# A nanobody against a Thermus GGDEF domain protein

The target was a GGDEF domain-containing protein from Thermus, possibly represented here by a single domain.

Target sequence: MALSHLGPVDRVLQALAQRLEAHLRRSDRAVRLGGEEFALLLPETPLPQALRLAERLRRAVEAMAVPPVARITASFGVAEARPTDTPLTLLRRADEAMYRAKHRGKNRVEAAPK

Starting nanobody: QVQLVESGGGLVQAGGSLRLSCAASRRDFGIITMAWFRQAPGKEREFVAKISLIRGTTTYGDSVKGRFTISRDNAEYLVYLQMDSLKPEDTAVYYCAAAEGYRPGNSAGDYDYWGQGTQVTVSS

Computed backbone of the complex, before any changes:
Amino acid sequence: MALSHLGPVDRVLQALAQRLEAHLRRSDRAVRLGGEEFALLLPETPLPQALRLAERLRRAVEAMAVPPVARITASFGVAEARPTDTPLTLLRRADEAMYRAKHRGKNRVEAAPK
Amino acid sequence: QVQLVESGGGLVQAGGSLRLSCAASRRDFGIITMAWFRQAPGKEREFVAKISLIRGTTTYGDSVKGRFTISRDNAEYLVYLQMDSLKPEDTAVYYCAAAEGYRPGNSAGDYDYWGQGTQVTVSS
């Protein structure tokens, strides 16, 4: 039985990745930062627009059903690039915002300070 | 394409120290883990150390724990390997490697990009 070697966590992660990609443009990227954590890279996207997308994705994940797991949620960190950001500093700002979302109750969207 | 360039290799006496550097030629948002491997003559590549460029978490191979330290630059795709208390058995070609996305493994096959290597020779 193939299910025994994939495990419920692996199937959840595959479903999550597919859901995120379905809402992204060709130019967008989802970057996995850890076991259960993703960051979204959205070129040419102002902060209000990025926050709306992240909230739309948060609701979509919350509505997913991935048996045998009854309910899953995702936490989102959002950062708008500053002129002084490098690729790494931008990613770190988004990661820090995602950590705040996780520590403030999970299943939420947080923005990095401007 | 991403190119990794190692530097800092050379000849050193046992007990000495050496610092290796690795820089990516291009910045790529998808590269979030960089690592060092080494290959002694007649052996397979051995995992040495890895670091997350985002979070700074590190992992070391058993043979180098306590003697080697991997670190990263604050802003650039640049990592270092500080090698202290060097032994003749540390003699190898040291390779820098990078992975796209999350790559938690310590196997060479988990890495997408490789440098050409830098020779480290530790004499008695």
């Amino acid at each position: 039985m193939a299910l025994s070697h994939l495990g419920p966590v692996d199937r959840v992660l595959q479903a999550l990745a597919q859901r995120l990609e379905a809402h992204l443009r060709r130019s967008d990227r989802a970057v996995r930062l850890g076991g259960e954590e993703f960051a979204l890279l959205l070129p040419e996207t102002p902060l209000p627009q990025a926050l709306r997308l992240a909230e739309r994705l948060r609701r979509a994940v919350e509505a997913m059903a991935v048996p045998p797991v009854a309910r899953i949620t995702a936490s989102f960190g959002v950062a708008e690039a500053r002129p002084t950001d490098t690729p790494l500093t931008l990613l770190r700002r988004a990661d820090e915002a995602m950590y705040r979302a996780k520590h403030r109750g999970k299943n939420r969207v947080e923005a990095a300070p401007k | 394409q991403v190119q990794l360039v190692e530097s800092g290799g050379g000849l050193v006496q046992a007990g000495g120290s050496l610092r290796l550097s690795c820089a990516a030629s291009r910045r790529d948002f998808g590269i979030i883990t960089m690592a060092w491997f080494r290959q002694a003559p007649g052996k397979e590549r051995e995992f040495v150390a890895k670091i997350s460029l985002i979070r700074g978490t590190t992992t070391y191979g058993d043979s180098v724990k306590g003697r080697f330290t991997i670190s990263r630059d604050n802003a650039e795709y640049l990592v270092y390997l500080q090698m202290d208390s060097l032994k003749p058995e540390d003699t190898a070609v040291y390779y820098c490697a990078a992975a796209e996305g999350y790559r938690p493994g310590n196997s060479a096959g988990d890495y997408d990009y490789w440098g050409q290597g830098t020779q480290v020779t530790v004499s008695s």

The site spanned strands and a helix of the target. The strands supplied hydrophobic V31, L33, A39 and L41 alongside charged R29, R32 and E37, while the helix supplied P87, L88, L91, R92 and D95. Numbering is sequential along each chain and follows no antibody scheme.

All structures and binding effects described here were model predictions, not experimental findings. Each variant carried swaps in the binder and was compared with the parent, the best design up to that point.

## 1. R27T and R103Y

In CDR1, R27 rested against target P87; in CDR3, R103 had no steady partner. The double swap scored far below the parent. No reliable pose emerged, and the two effects could not be separated.

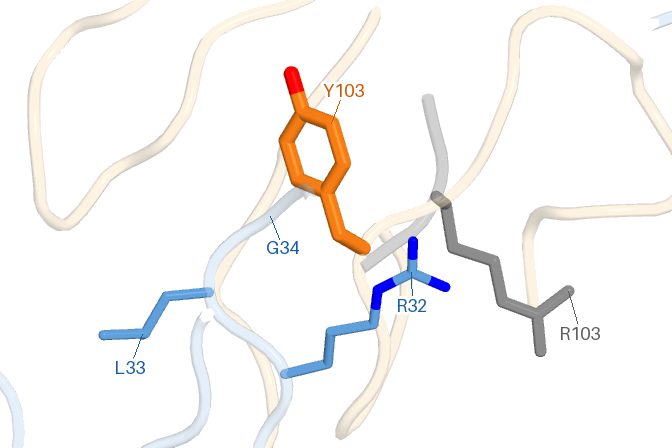
R103Y near target R32, L33 and G34, with the old side chain gray, the new one orange and target residues blue. These views use one predicted model apiece and draw its polar contacts as dashes; the text follows the consensus of the predictions, so the two can differ.

## 2. Y102N

The CDR3 residue Y102 lay against target R32 and G34. With asparagine there, the variant scored level with the parent, which was retained. N102 only grazed target L33 and G34, suggesting that the ring contributed little in this background.

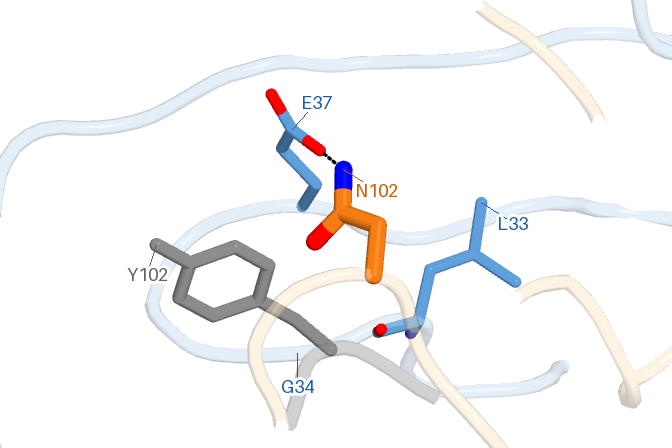
Y102N beside target L33, G34 and E37, with the old binder superposed on the new pose.

## 3. F29Y and G30D

In CDR1, F29 nestled among target L41, P87, L90 and L91, while G30 brushed target R29. This pair scored below the parent and gave no dependable pose. A hydroxyl may have been costly to bury among hydrocarbons, although losing glycine's flexibility could also have mattered.

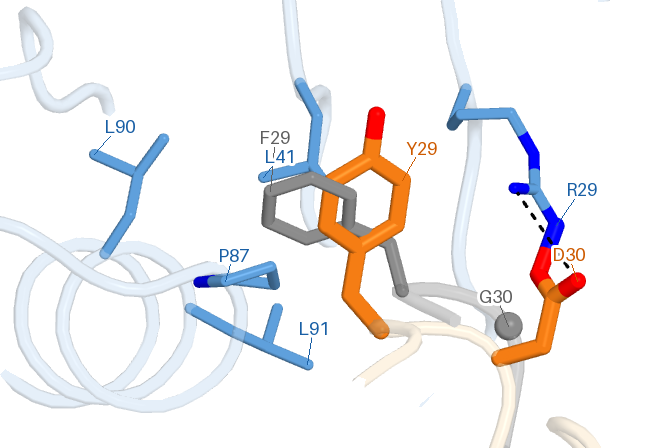
F29Y and G30D with target R29, L41, P87, L90 and L91.

## 4. D112S

D112, in CDR3, made no lasting contact with the target. Serine scored about even with the parent and was not kept. It too found no partner, though binder F29 traded target P87 for V31 and A39. The acid was apparently dispensable.

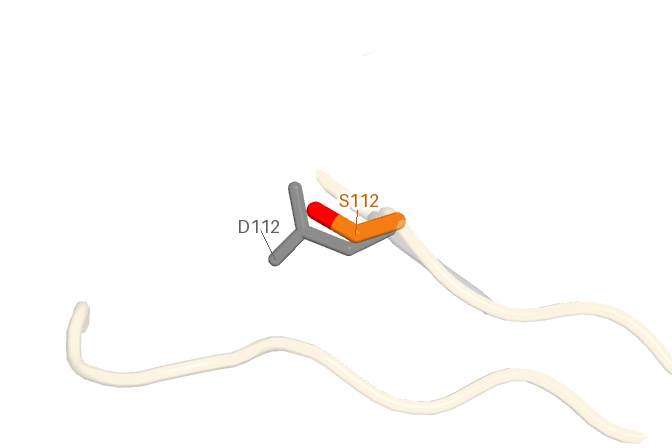
D112S, with the old binder superposed on the new pose and no target residue close enough to draw.

## 5. I54D

The CDR2 residue I54 leaned on helical L91, R92 and D95 of the target. Aspartate scored far below the parent. The complex could not be modelled with confidence, plausibly because a carboxylate replaced hydrophobic packing and faced repulsion from target D95.

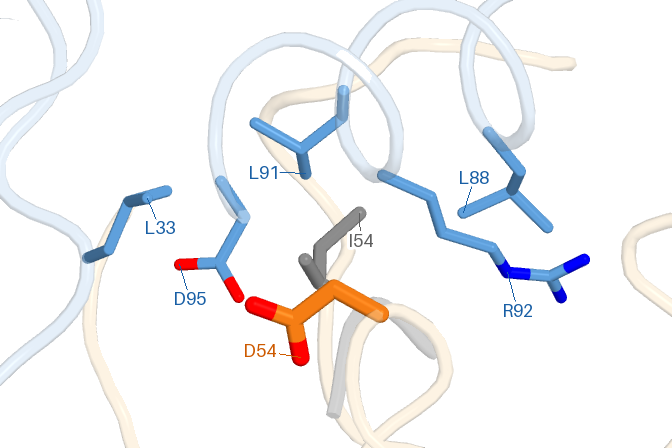
I54D among target L33, L88, L91, R92 and D95.

## 6. F29S

Serine replaced the binder ring that touched target L41, P87, L90 and L91. The variant scored far below the parent, with no trustworthy pose. A small polar side chain probably left this hydrophobic patch uncovered.

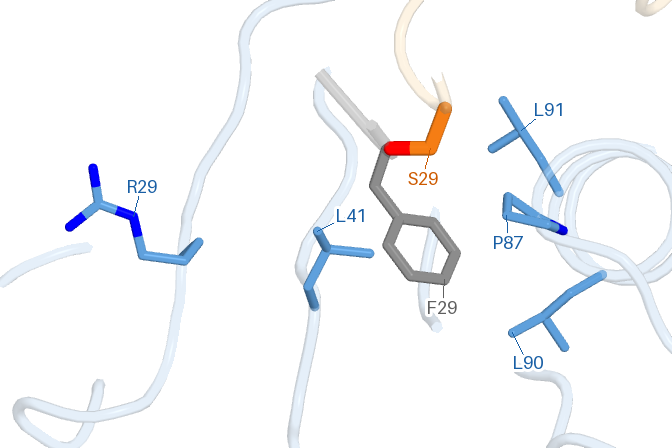
F29S with target R29, L41, P87, L90 and L91.

## 7. F29T

The same ring, between the target's strand and helix, gave way to threonine. This also scored far below the parent. Its placement was uncertain, and one methyl more than serine was presumably no substitute for a phenyl group.

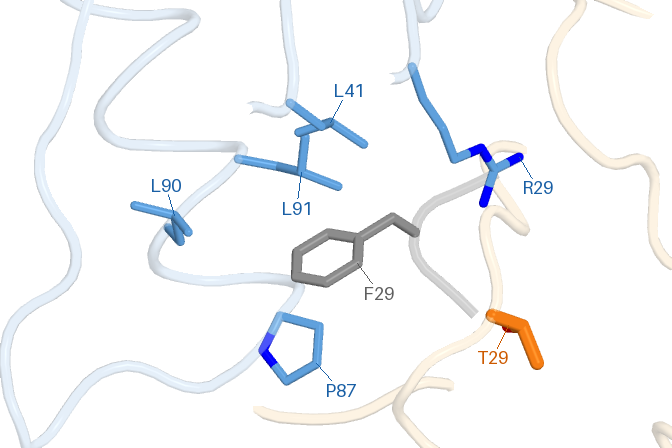
F29T, superposed on the parent's pose, with target R29, L41, P87, L90 and L91.

## 8. F29Y and I54D

Both swaps involved binder residues touching target L91, F29 from CDR1 and I54 from CDR2. Together they scored far below the parent and yielded no credible pose. I54D had been damaging alone, so little could be learned about tyrosine.

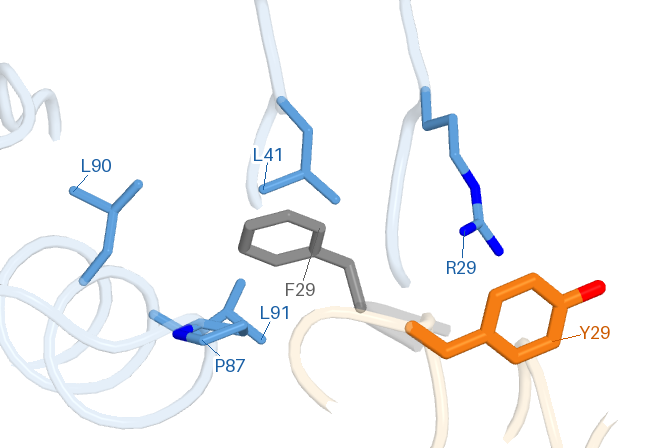
F29Y, superposed on the parent's pose, with target R29, L41, P87, L90 and L91.

## 9. R55K

In CDR2, R55 formed salt bridges with target E37 and D95, packed against L33, D95 and Y99, and hydrogen-bonded to Y99. Lysine scored above the parent and was carried forward.

K55 kept both salt bridges and the D95 packing but let go of target L33 and Y99. Elsewhere, binder F29 exchanged target P87 for V31, framework Y77 picked up P87, and binder Y102 gained a backbone-to-backbone hydrogen bond with target R32. The compact ammonium group may have satisfied both acids while letting the other loops settle.

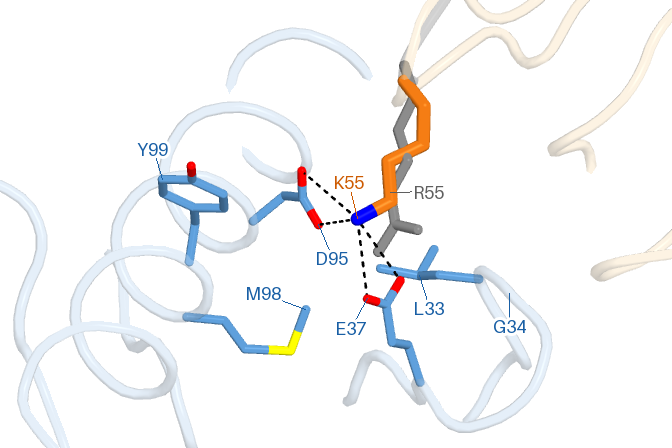
R55K with target L33, G34, E37, D95, M98 and Y99.

## 10. F29S

Binder F29 now touched target R29, V31, A39, L41 and L91. On this background, serine again scored far below the parent. No convincing pose was found, suggesting that the interface still depended on the ring's bulk.

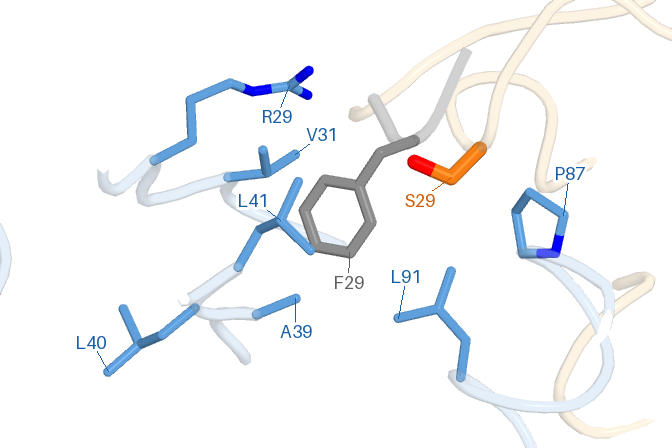
F29S with target R29, V31, A39, L40, L41, P87 and L91.

## 11. L53Y and Y102E

In CDR2, L53 touched target L88 and made a backbone hydrogen bond to R92. Binder Y102 lay along target R32 to G35, with its own backbone bond to R32. Changing both produced a variant that scored far below the parent and lacked a reliable pose. Crowding at the helix or an acid near target E37 might have been responsible.

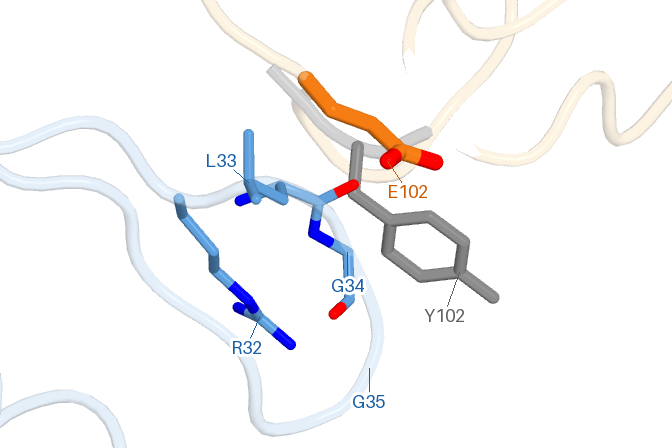
Y102E beside target R32, L33, G34 and G35.

## 12. E100H and R103Y

Within CDR3, E100 skimmed target R29 and R103 had no regular contact. The combination scored far below the parent. H100 still only skimmed R29, while Y103 settled on target G34 and binder Y102 lost its packing with R32, L33 and G34. The new ring may have displaced its neighbour.

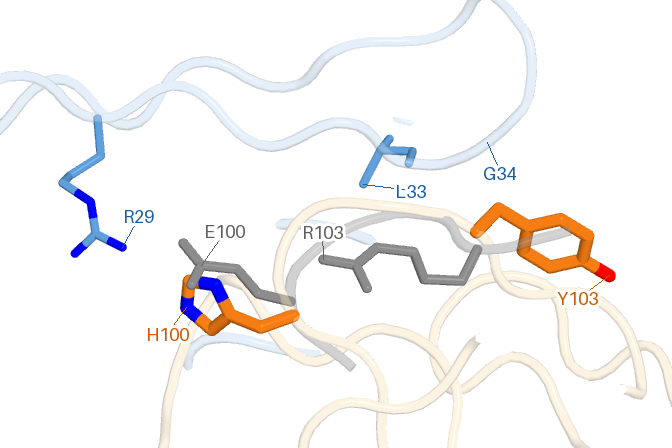
R103Y and E100H with target R29, L33 and G34.

## 13. R103Y

Here the binder's unpartnered R103 was swapped by itself. Tyrosine scored far below the parent, and no pose was well supported. This swap could therefore account for the drop in variant 12, and perhaps variant 1. Direct contacts did not explain it; an effect on CDR3 shape or charge was possible.

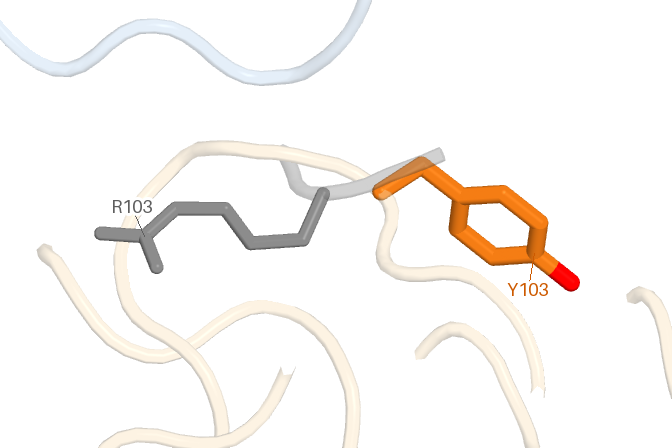
R103Y, with no target residue close enough to draw.

## 14. F29I and R103Y

Isoleucine replaced the binder ring spanning target V31, A39, L41 and L91, and tyrosine replaced the unengaged R103. The variant scored far below the parent, its pose unresolved. The presence of R103Y obscured any effect of isoleucine.

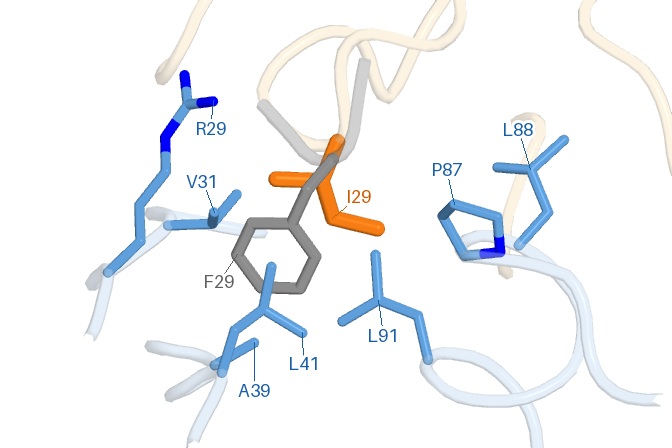
F29I with target R29, V31, A39, L41, P87, L88 and L91.

## 15. S52N and E100H

S52 in CDR2 had no steady contact, and E100 in CDR3 only brushed target R29. The pair scored above the parent, and both swaps were kept.

N52 hydrogen-bonded to the backbone of target L33, whereas H100 had no lasting partner. Binder I54 added packing with target L33 and L88, and framework R72 with target R92. Asparagine's longer reach to the strand offered a plausible explanation, but neither swap was tested alone.

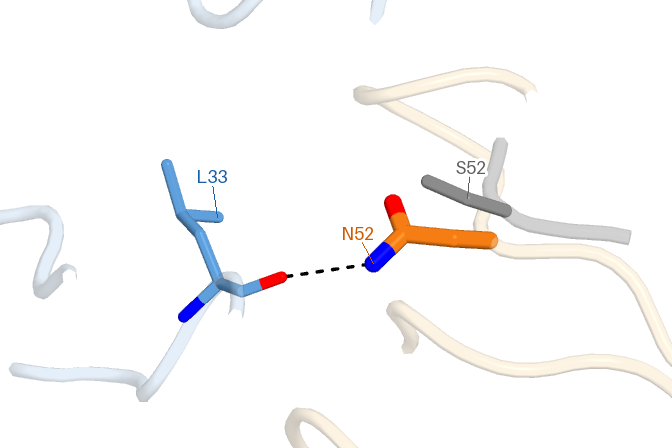
S52N beside target L33.

## 16. K55H

Binder K55 bridged the target acids E37 and D95. Histidine scored far below the parent. H55 touched target L33 and hydrogen-bonded to E37, but both salt bridges vanished and binder I54 lost target L88. Shorter and mostly neutral, histidine probably could not serve two acids as lysine and arginine had.

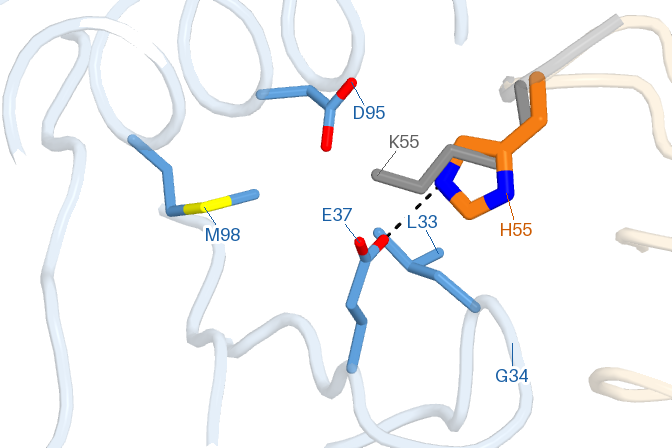
K55H with target L33, G34, E37, D95 and M98.

## 17. F29L and Y102N

Binder F29 covered target R29, V31, A39, L41 and L91, while Y102 followed target R32 to G35. Replacing both rings gave a variant that scored far below the parent.

L29 reached only target L41, P87 and L91, and N102 had no steady partner. Binder I32 lost target V31, L53 lost target L88, and N52 lost its hydrogen bond. The earlier tolerance of Y102N cast suspicion on leucine, but Y102 had since gained contacts, so either swap could have contributed.

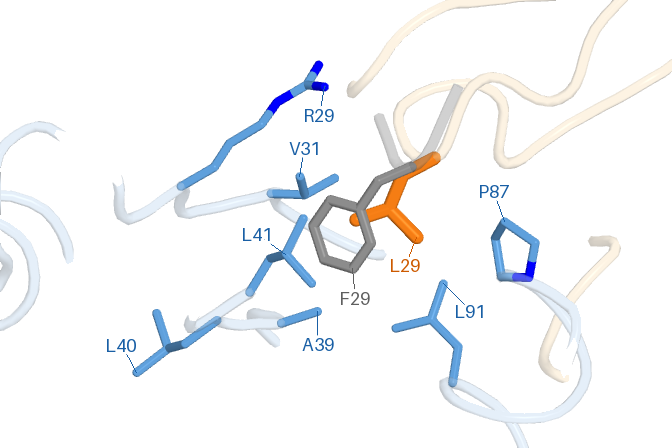
F29L with target R29, V31, A39, L40, L41, P87 and L91.

## 18. F29I and G101L

Binder F29 linked the target's strands and helix, and G101 in CDR3 lightly touched target V31 and R32. These swaps scored far below the parent. I29 met only target L41, P87 and L91, and L101 grazed R32. Binder I54 lost target L33, and Y102 lost its backbone bond. Reduced coverage of the strands, a stiffer CDR3 or both may have been the cause.

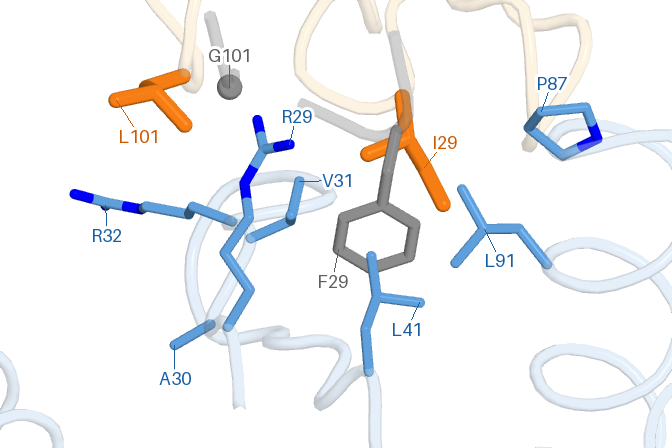
F29I and G101L with target R29, A30, V31, R32, L41, P87 and L91.

## 19. R27H and D28Q

In CDR1, R27 lay on target T86 and P87, and D28 formed a salt bridge with target R29. The variant scored below the parent. H27 preserved the packing, but Q28 found no partner. Although binder D73 gained a backbone hydrogen bond to target R92, F29 lost target A39 and I54 lost target L88. The missing salt bridge was a likely cause, though it was not isolated.

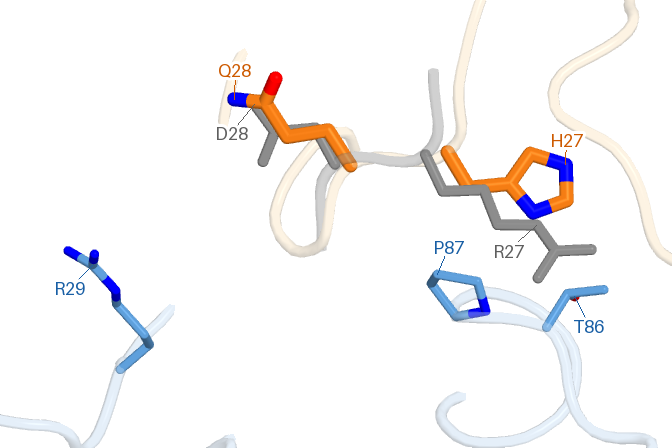
R27H and D28Q with target R29, T86 and P87.

## The final design

Variant 15, carrying S52N, R55K and E100H, was the best overall. It scored far above the starting nanobody, with moderate confidence in its predicted interface.

Final sequence: QVQLVESGGGLVQAGGSLRLSCAASRRDFGIITMAWFRQAPGKEREFVAKINLIKGTTTYGDSVKGRFTISRDNAEYLVYLQMDSLKPEDTAVYYCAAAHGYRPGNSAGDYDYWGQGTQVTVSS

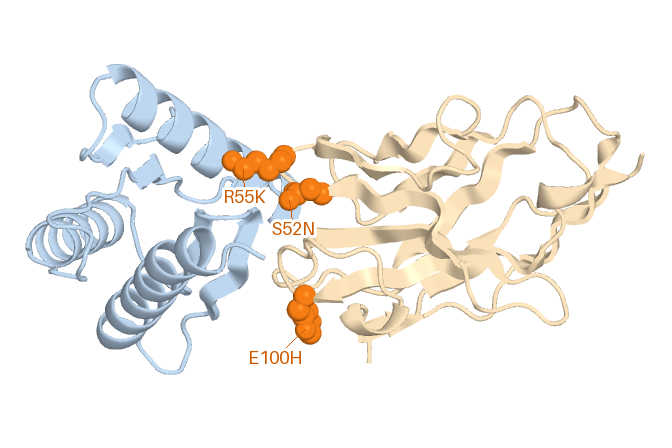
The final complex, with the target pale blue, the binder pale orange and side chains that differ from the start as orange spheres.

## What the target wants

The predictions favored a large nonpolar side chain at binder position 29, covering target V31, A39, L41 and L91. No variant lacking phenylalanine matched its parent, although only serine and threonine were tried alone. They also favored hydrophobic I54 against the target helix and a long cation at binder position 55 between target E37 and D95, with lysine ahead of arginine.

Around this core, the best model paired binder D28 with target R29, N52 with the backbone of target L33, and Y102 with target R32 to G35, while L53 and framework N74, A75 and Y77 held the helix and the loop before it. The individual value of these contacts was less certain.

The clearest things to avoid for predicted binding were small polar residues at binder position 29, aspartate at 54, histidine at 55 and tyrosine at 103, a position that mattered even without a steady target contact.